# Editing a minibinder against VNG_0879C

The target was the UPF0212 protein VNG_0879C from Halobacterium salinarum.

Target sequence: MSNYVVAMEAAWLVRDVENSDDAIGVAVSEAGKRLNDQDLDYVEVEAGVTGCPACGEGLDAAFLAANTALVGLVLELTVFNADSDEHAQRIAKSEVGGALRDVPLEVIDVIEDGDAPAEEA

Starting binder sequence: GKLRALYYDDEMAIFKDDEGIFYFFVFDEKENKVKPVFRAKSENGSFTATPLPDISYSEVIELLNSAEYVKKEKRSVFNKALYEFLKEYQ

The predicted pose of the binder on its target:
């Protein structure tokens, strides 16, 4: 068993905003609230840079057209005592997906975080 | 300026010119046409979009064939959501 840091990408639709900075703030705040409501306040939420699928160059975190924006978010959490990276991904997606229902969500990275349950004390 | 194909699949394409302008195209397979959605410029880490005029499917294919192209990867969840957003914007 090991601890795993799991990073996920979410796509957040924000309506009735006048600029992308506001859209990013709303998206982060709304995601944070949903996570807190499910006792998942330890999940880190940041606006993410959506990477170019071909070259690695980023699209920016927000895409505003008129008064509606699509915001990319990166969510990160540690899953403790998982049997494998596949198990950690399943746990993370189940917990976060439950809190963020109907929001597109995908695991983008999994990193084994040393030996569990060693407690990096 | 020269165009780079940043992303391409059977539903959409994203290009960037050497002046930093992004071009987003949505393919209409039913009509065998491209619905050019918009041109966007990055400002302070975000895009603001301006509509593009129509462009033919053959013109986009020529751009893809002539563009500098890098490794193609699976569509991210953000890019999939962006496709749906672009499709509904029109």

All structures and outcomes below were predicted computationally, and none was checked by experiment.

## Candidate 1: F78→Q/F85→Y

Both edits replaced phenylalanines in the binder's second helix, whose contacts were unknown because the starting design could not be placed reliably on the target. What the pair did was reduce predicted binding, so the starting design remained the baseline. The variant could not be placed either, leaving no contacts to explain the drop.

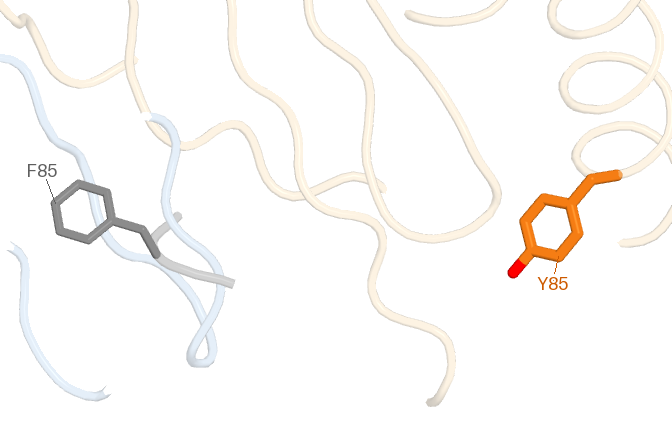
Binder edit F85→Y, with the old binder laid onto the new pose, the old side chain gray and the new one orange; target residues, blue in close-ups, are too distant to be drawn here. The close-ups each come from a single predicted structure, whose polar contacts are dashed; some don't hold up in repeat predictions, and the text doesn't count them.

## Candidate 2: F47→L

F47, in the binder's fifth strand, likewise had no assignable contacts. The F47→L variant was predicted to bind the target better and became the baseline.

A defined pose emerged, with the L47 backbone hydrogen-bonded to the backbone of target A62 and L64 and its side chain against target F63. This paired a binder strand with a target strand. Leucine may have fitted more easily beside F63, but backbone bonds do not require leucine, so the contacts did not fully explain the preference.

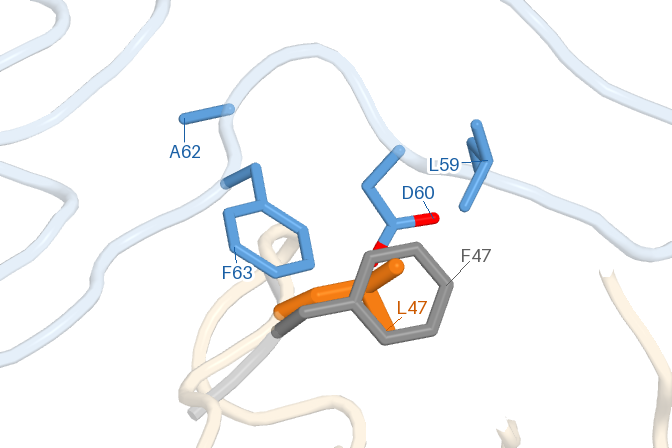
Binder edit F47→L beside target L59, D60, A62 and F63.

## Candidate 3: S42→L/N79→T/A81→I

S42, in the binder's fourth strand, had hydrogen-bonded to target D60. In the second helix, N79 had grazed target L59 and A81 had rested on target L70. The variant's predicted binding was stronger than the baseline's, and all three edits were carried forward.

L42 lay against target G58, T79 brushed target C52, and I81 reached target A11, L70 and P104. Binder G45 gained a backbone hydrogen bond to target D60 as binder S46 lost one, and binder V77 lost contact with target L105. Leucine may have usefully covered the backbone that glycine leaves exposed, but no single edit could be credited.

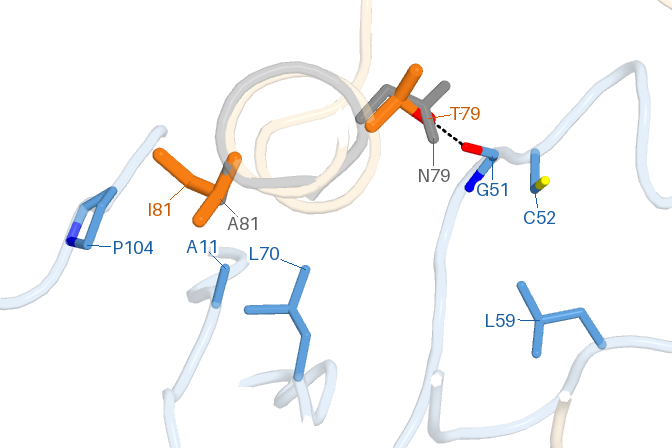
Binder edits A81→I and N79→T with target A11, G51, C52, L59, L70 and P104.

## Candidate 4: F22→V/S76→K

F22, in the binder's third strand, had lightly touched target A54, and loop residue S76 had skimmed target E9, T50 and G51. Together the edits sharply reduced predicted binding, and the baseline stood.

No reliable pose remained. Valine may have removed needed aromatic bulk, or lysine may have crowded the interface despite the opposite charge of target E9 nearby.

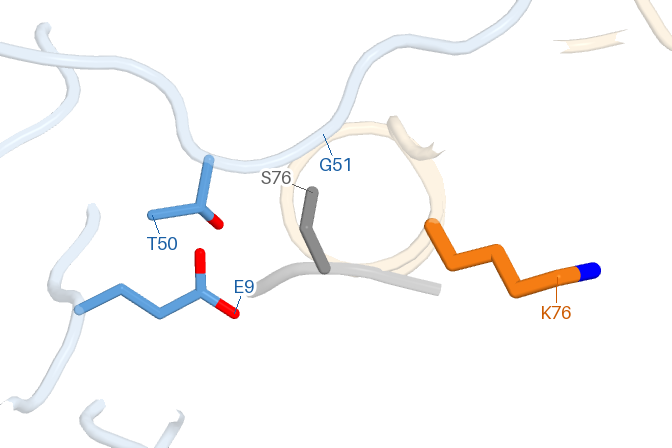
Binder edit S76→K near target E9, T50 and G51, with the variant laid onto the earlier pose.

## Candidate 5: L42→Y

Binder L42 had sat against target G58. The L42→Y variant was predicted to bind far worse and was dropped. It could not be docked with confidence, suggesting that a rigid ring with a polar tip fitted poorly against this target loop.

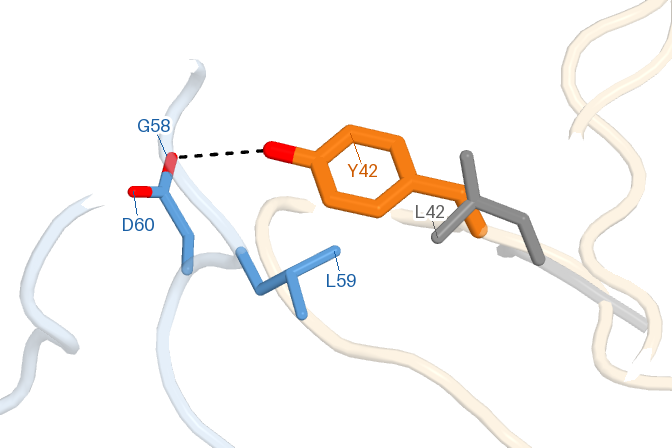
Binder edit L42→Y beside target G58, L59 and D60.

## Candidate 6: Y69→K/E73→R

Of these binder loop residues, Y69 had made no lasting target contact and E73 had only grazed target P53. In the prediction, the variant bound more strongly than the baseline, and both edits were kept.

R73 settled against target P53, while K69 still had no consistent partner. Arginine's long chain and flat end can cover a proline ring, making it the likelier contributor. The added positive charge may also have suited this acidic target, though the edits were not tested separately.

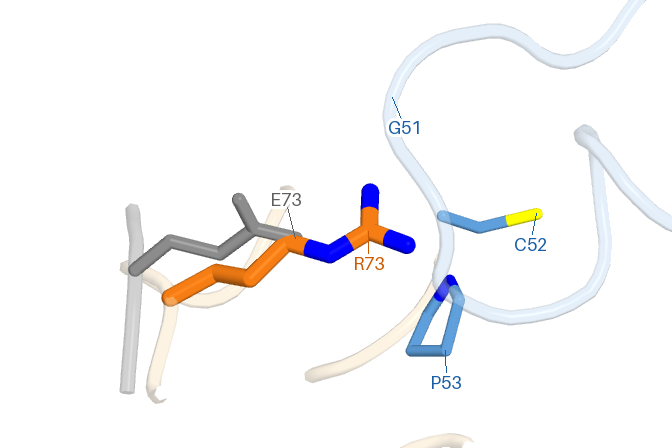
Binder edit E73→R beside target G51, C52 and P53.

## Candidate 7: G45→H/I81→W

Binder loop residue G45 had formed backbone hydrogen bonds with target D60 and A61, and I81 had contacted target A11, L70 and P104. What these edits did was cut predicted binding severely, and neither was kept.

H45 leaned on target D60 and retained that bond, but lost the one to A61. W81 left target L70 and spread over target E9 to A11 and P104 to E106, while binder F85 picked up L70. Binder R4, L6 and K16 lost contacts with target E57. Either the loss of glycine's flexibility or the bulk of tryptophan could have disturbed the fit.

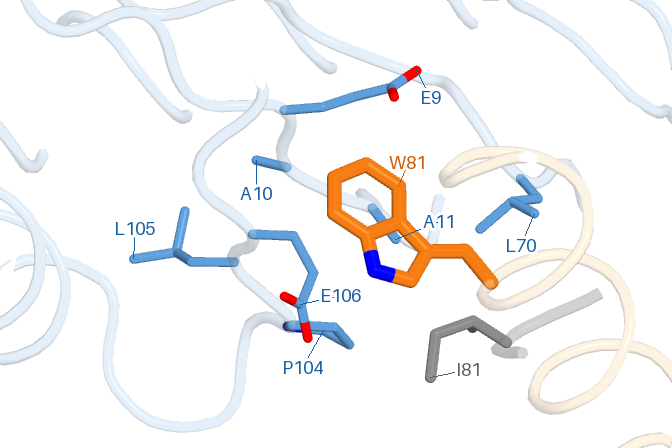
Binder edit I81→W with target E9, A10, A11, L70, P104, L105 and E106.

## Candidate 8: I81→A

This edit restored the binder's original alanine where isoleucine had touched target A11, L70 and P104. The I81→A variant was predicted to bind better and became the baseline.

A81 touched only target L70, and binder V77 regained target L105. A small side chain probably let the helix seat more comfortably. This suggested that candidate 3 had improved despite its isoleucine, through one or both of its other edits.

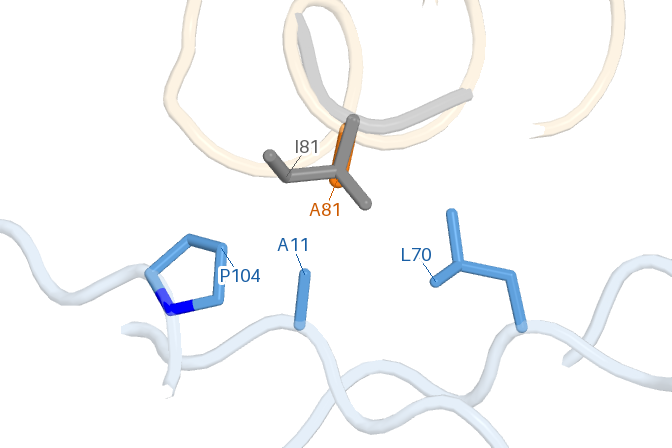
Binder edit I81→A beside target A11, L70 and P104.

## Candidate 9: I21→F/E68→K

Neither I21, in the binder's third strand, nor loop residue E68 had touched the target consistently. Modelled binding was far weaker for this variant than for the baseline, which was retained.

The new residues also stayed clear of the target, yet the pose moved. Binder K16, F85 and Y89 lost their packing against target E57, L13 and A65, respectively. The effect was presumably indirect, perhaps through the larger ring disturbing the binder's own fold.

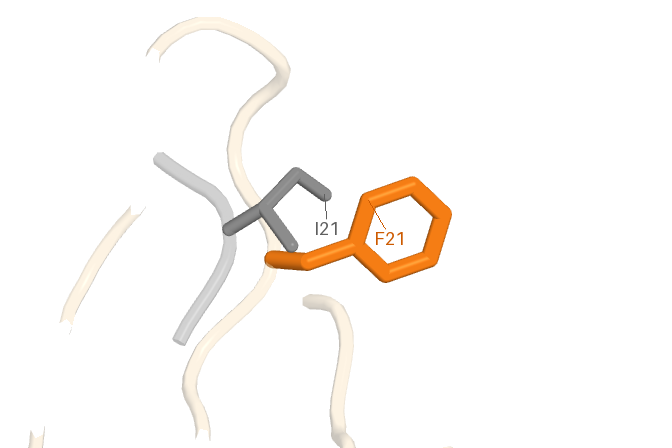
Binder edit I21→F, with the old binder laid onto the new pose and no target residue near enough to draw.

## Candidate 10: L42→F

Phenylalanine replaced the binder leucine that had covered target G58. The edit greatly reduced predicted binding and was discarded.

F42 lay against target D60 instead. Binder F38 gained target F63 and binder V77 gained target A10, but binder R4 and L6 lost target E57, and binder I14 lost target P53. Since tyrosine had also fared badly here, the ring itself seemed a likelier problem than the hydroxyl.

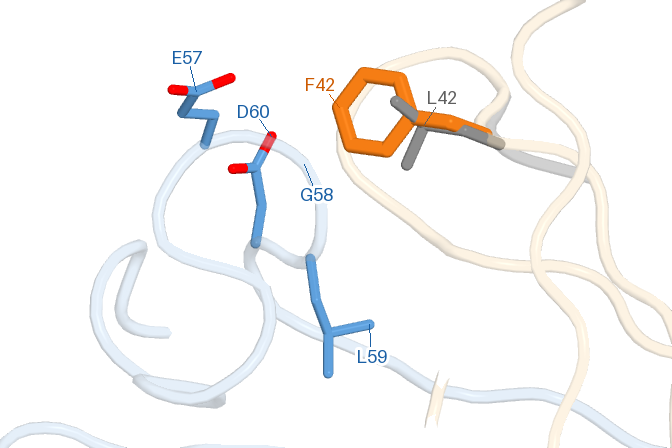
Binder edit L42→F beside target E57, G58, L59 and D60.

## Candidate 11: I14→V/F22→Y

I14, in the binder's second strand, had rested on target P53, and F22 on target A54 and E57. The I14→V/F22→Y variant was predicted to bind worse, leaving the baseline unchanged.

V14 touched target P53 and A54, while Y22 kept only A54. Binder L6 moved from target E57 to A54, and E57 also lost its salt bridge to binder R4 and its packing with binder K16. A looser hold on this glutamate was a plausible cause.

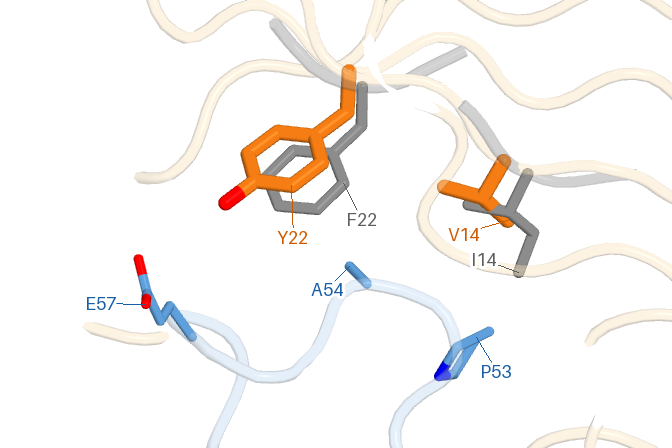
Binder edits F22→Y and I14→V with target P53, A54 and E57.

## Candidate 12: F78→N

F78, in the binder's second helix, had nestled among target V49, L70, V71 and G72. The variant's computed binding was far weaker than the baseline's, and the edit was rejected.

No dependable pose survived. Small, polar asparagine probably could not fill this hydrophobic patch, which pointed to F78 as an anchor.

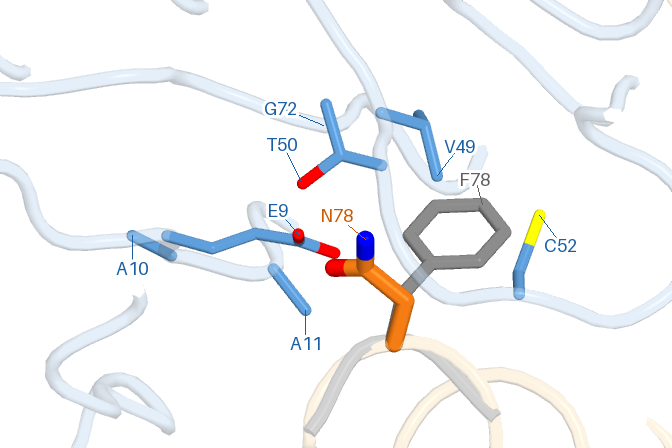
Binder edit F78→N near target E9, A10, A11, V49, T50, C52 and G72, with the variant laid onto the earlier pose.

## Candidate 13: F22→Y/S46→A

Binder F22 had contacted target A54 and E57, and S46, in the fifth strand, had lain against target A62. What the pair did was lower predicted binding steeply, so the baseline held.

The binder shifted, leaving Y22 without a stable target contact and A46 just brushing target L59. Binder R4, L6 and K16 lost contacts with target E57. Serine may have helped position the pairing strand, but its role was not isolated.

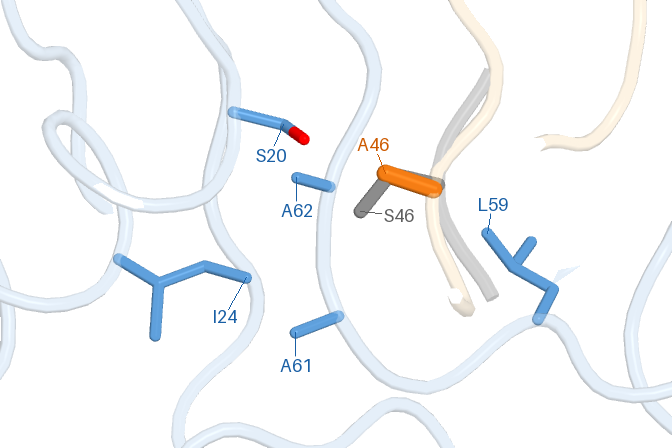
Binder edit S46→A with target S20, I24, L59, A61 and A62.

## Candidate 14: F22→Y/Y89→F

These edits added a hydroxyl to binder F22, which had met target A54 and E57, and removed one from loop residue Y89, which had met target A65. The variant was predicted to bind worse and was set aside.

F89 kept target A65, whereas Y22 only grazed target A54. Binder L6 moved to A54, and both it and binder K16 stopped packing against target E57. The lost contacts implicated position 22 more than 89.

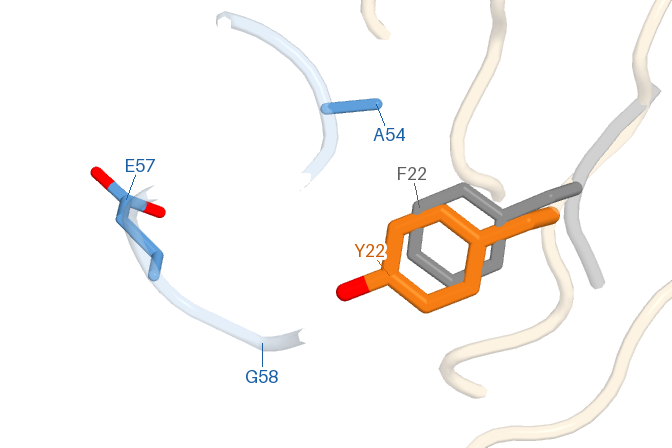
Binder edit F22→Y beside target A54, E57 and G58.

## Candidate 15: A5→L/F22→Y/L47→F

A5, in the binder's first strand, had no regular target partner, and F22 had touched target A54 and E57. Binder L47 had contacted target L59 and F63 while pairing with A62 and L64. In the prediction, this variant bound less strongly than the baseline, which stayed in place.

L5 made no lasting target contact, and Y22 kept only target A54. F47 preserved leucine's contacts, including the strand pairing, and reached A54, as did binder L6 and I14. Target E57 again lost contacts with binder R4, L6 and K16, which may have outweighed those gains.

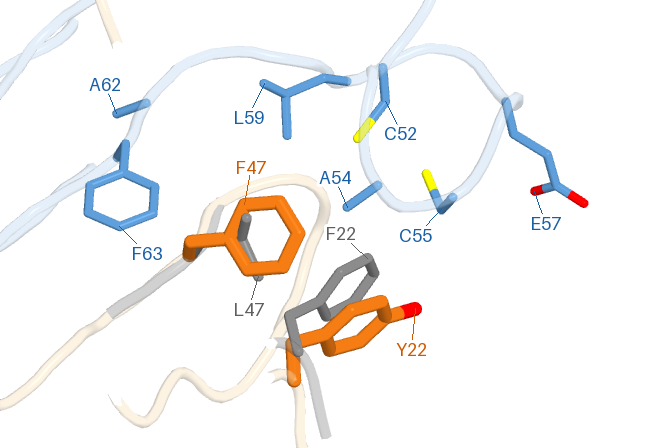
Binder edits L47→F and F22→Y with target C52, A54, C55, E57, L59, A62 and F63.

## Candidate 16: I55→T

Binder loop residue I55 had made no persistent target contact. The edit left predicted binding about as it was and was not adopted.

T55 also stayed off the interface, which probably explained the tolerance. Binder S76 gained packing with target G51 and a hydrogen bond to its backbone, without evident benefit.

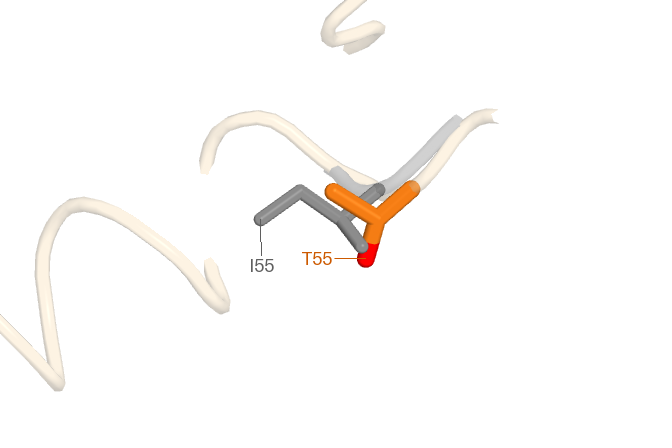
Binder edit I55→T, with no target residue near enough to draw.

## Candidate 17: F22→Y

Binder F22, which had lain against target A54 and E57, was changed alone. The F22→Y variant was predicted to bind worse, and the baseline was kept.

Y22 held no consistent target contact, binder L6 gained target A54, and binder K16 lost its packing against target E57, as in every candidate carrying this edit. The hydroxyl alone was therefore costly, perhaps because it lacked room or a hydrogen-bond partner.

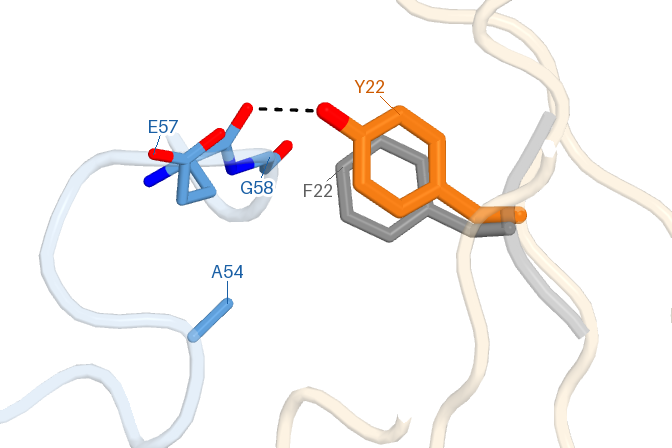
Binder edit F22→Y with target A54, E57 and G58.

## The resulting design

The overall best was candidate 8, carrying S42→L/F47→L/Y69→K/E73→R/N79→T. It was predicted to bind far better than the starting design, with a confidently modelled interface.

Final binder sequence: GKLRALYYDDEMAIFKDDEGIFYFFVFDEKENKVKPVFRAKLENGSLTATPLPDISYSEVIELLNSAEKVKKRKRSVFTKALYEFLKEYQ

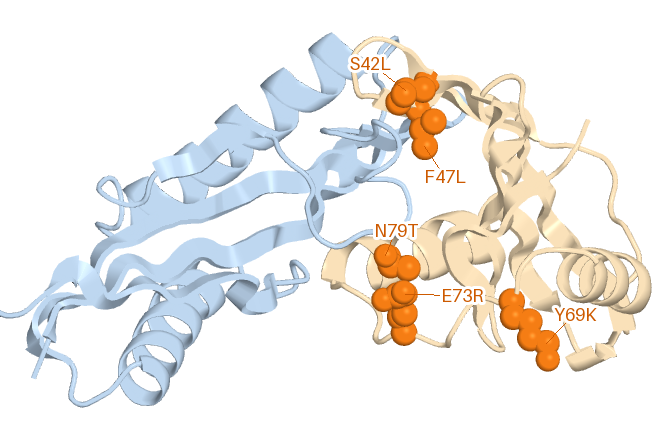
The whole final complex, with the target pale blue, the binder pale orange and side chains that differ from the start as orange spheres.

## What this target wanted from a binder

The predictions favored strand pairing, with the backbones of binder G45, L47 and A49 bonded along target D60 to L64. Leucine was preferred to phenylalanine at binder position 47, where it joined the nonpolar binder residues F24, A49, L82, F85 and L86 around target F63.

On the binder's second helix, they favored a large hydrophobic F78 against target V49 and L70 to G72, with a small alanine at 81. Binder V77 covered target E9 and P104 to E106, while binder F85 and Y89 reached target A65.

Along the target loop from P53 to G58, the favored design placed binder Y7, I14, R73 and T79 around the proline and an aliphatic L42 against the glycine. Target E57 formed salt bridges with the positively charged binder R4 and K16, with nonpolar binder L6 and F22 alongside.

The predictions argued against aromatic rings at binder position 42, tyrosine at 22, a small polar residue at 78 and extra bulk at 81. G45→H, S46→A, F22→V/S76→K and I21→F/E68→K also looked risky, though these edits were seen only in combination. Extra contacts elsewhere did not rescue candidates that loosened the modelled hold on target E57.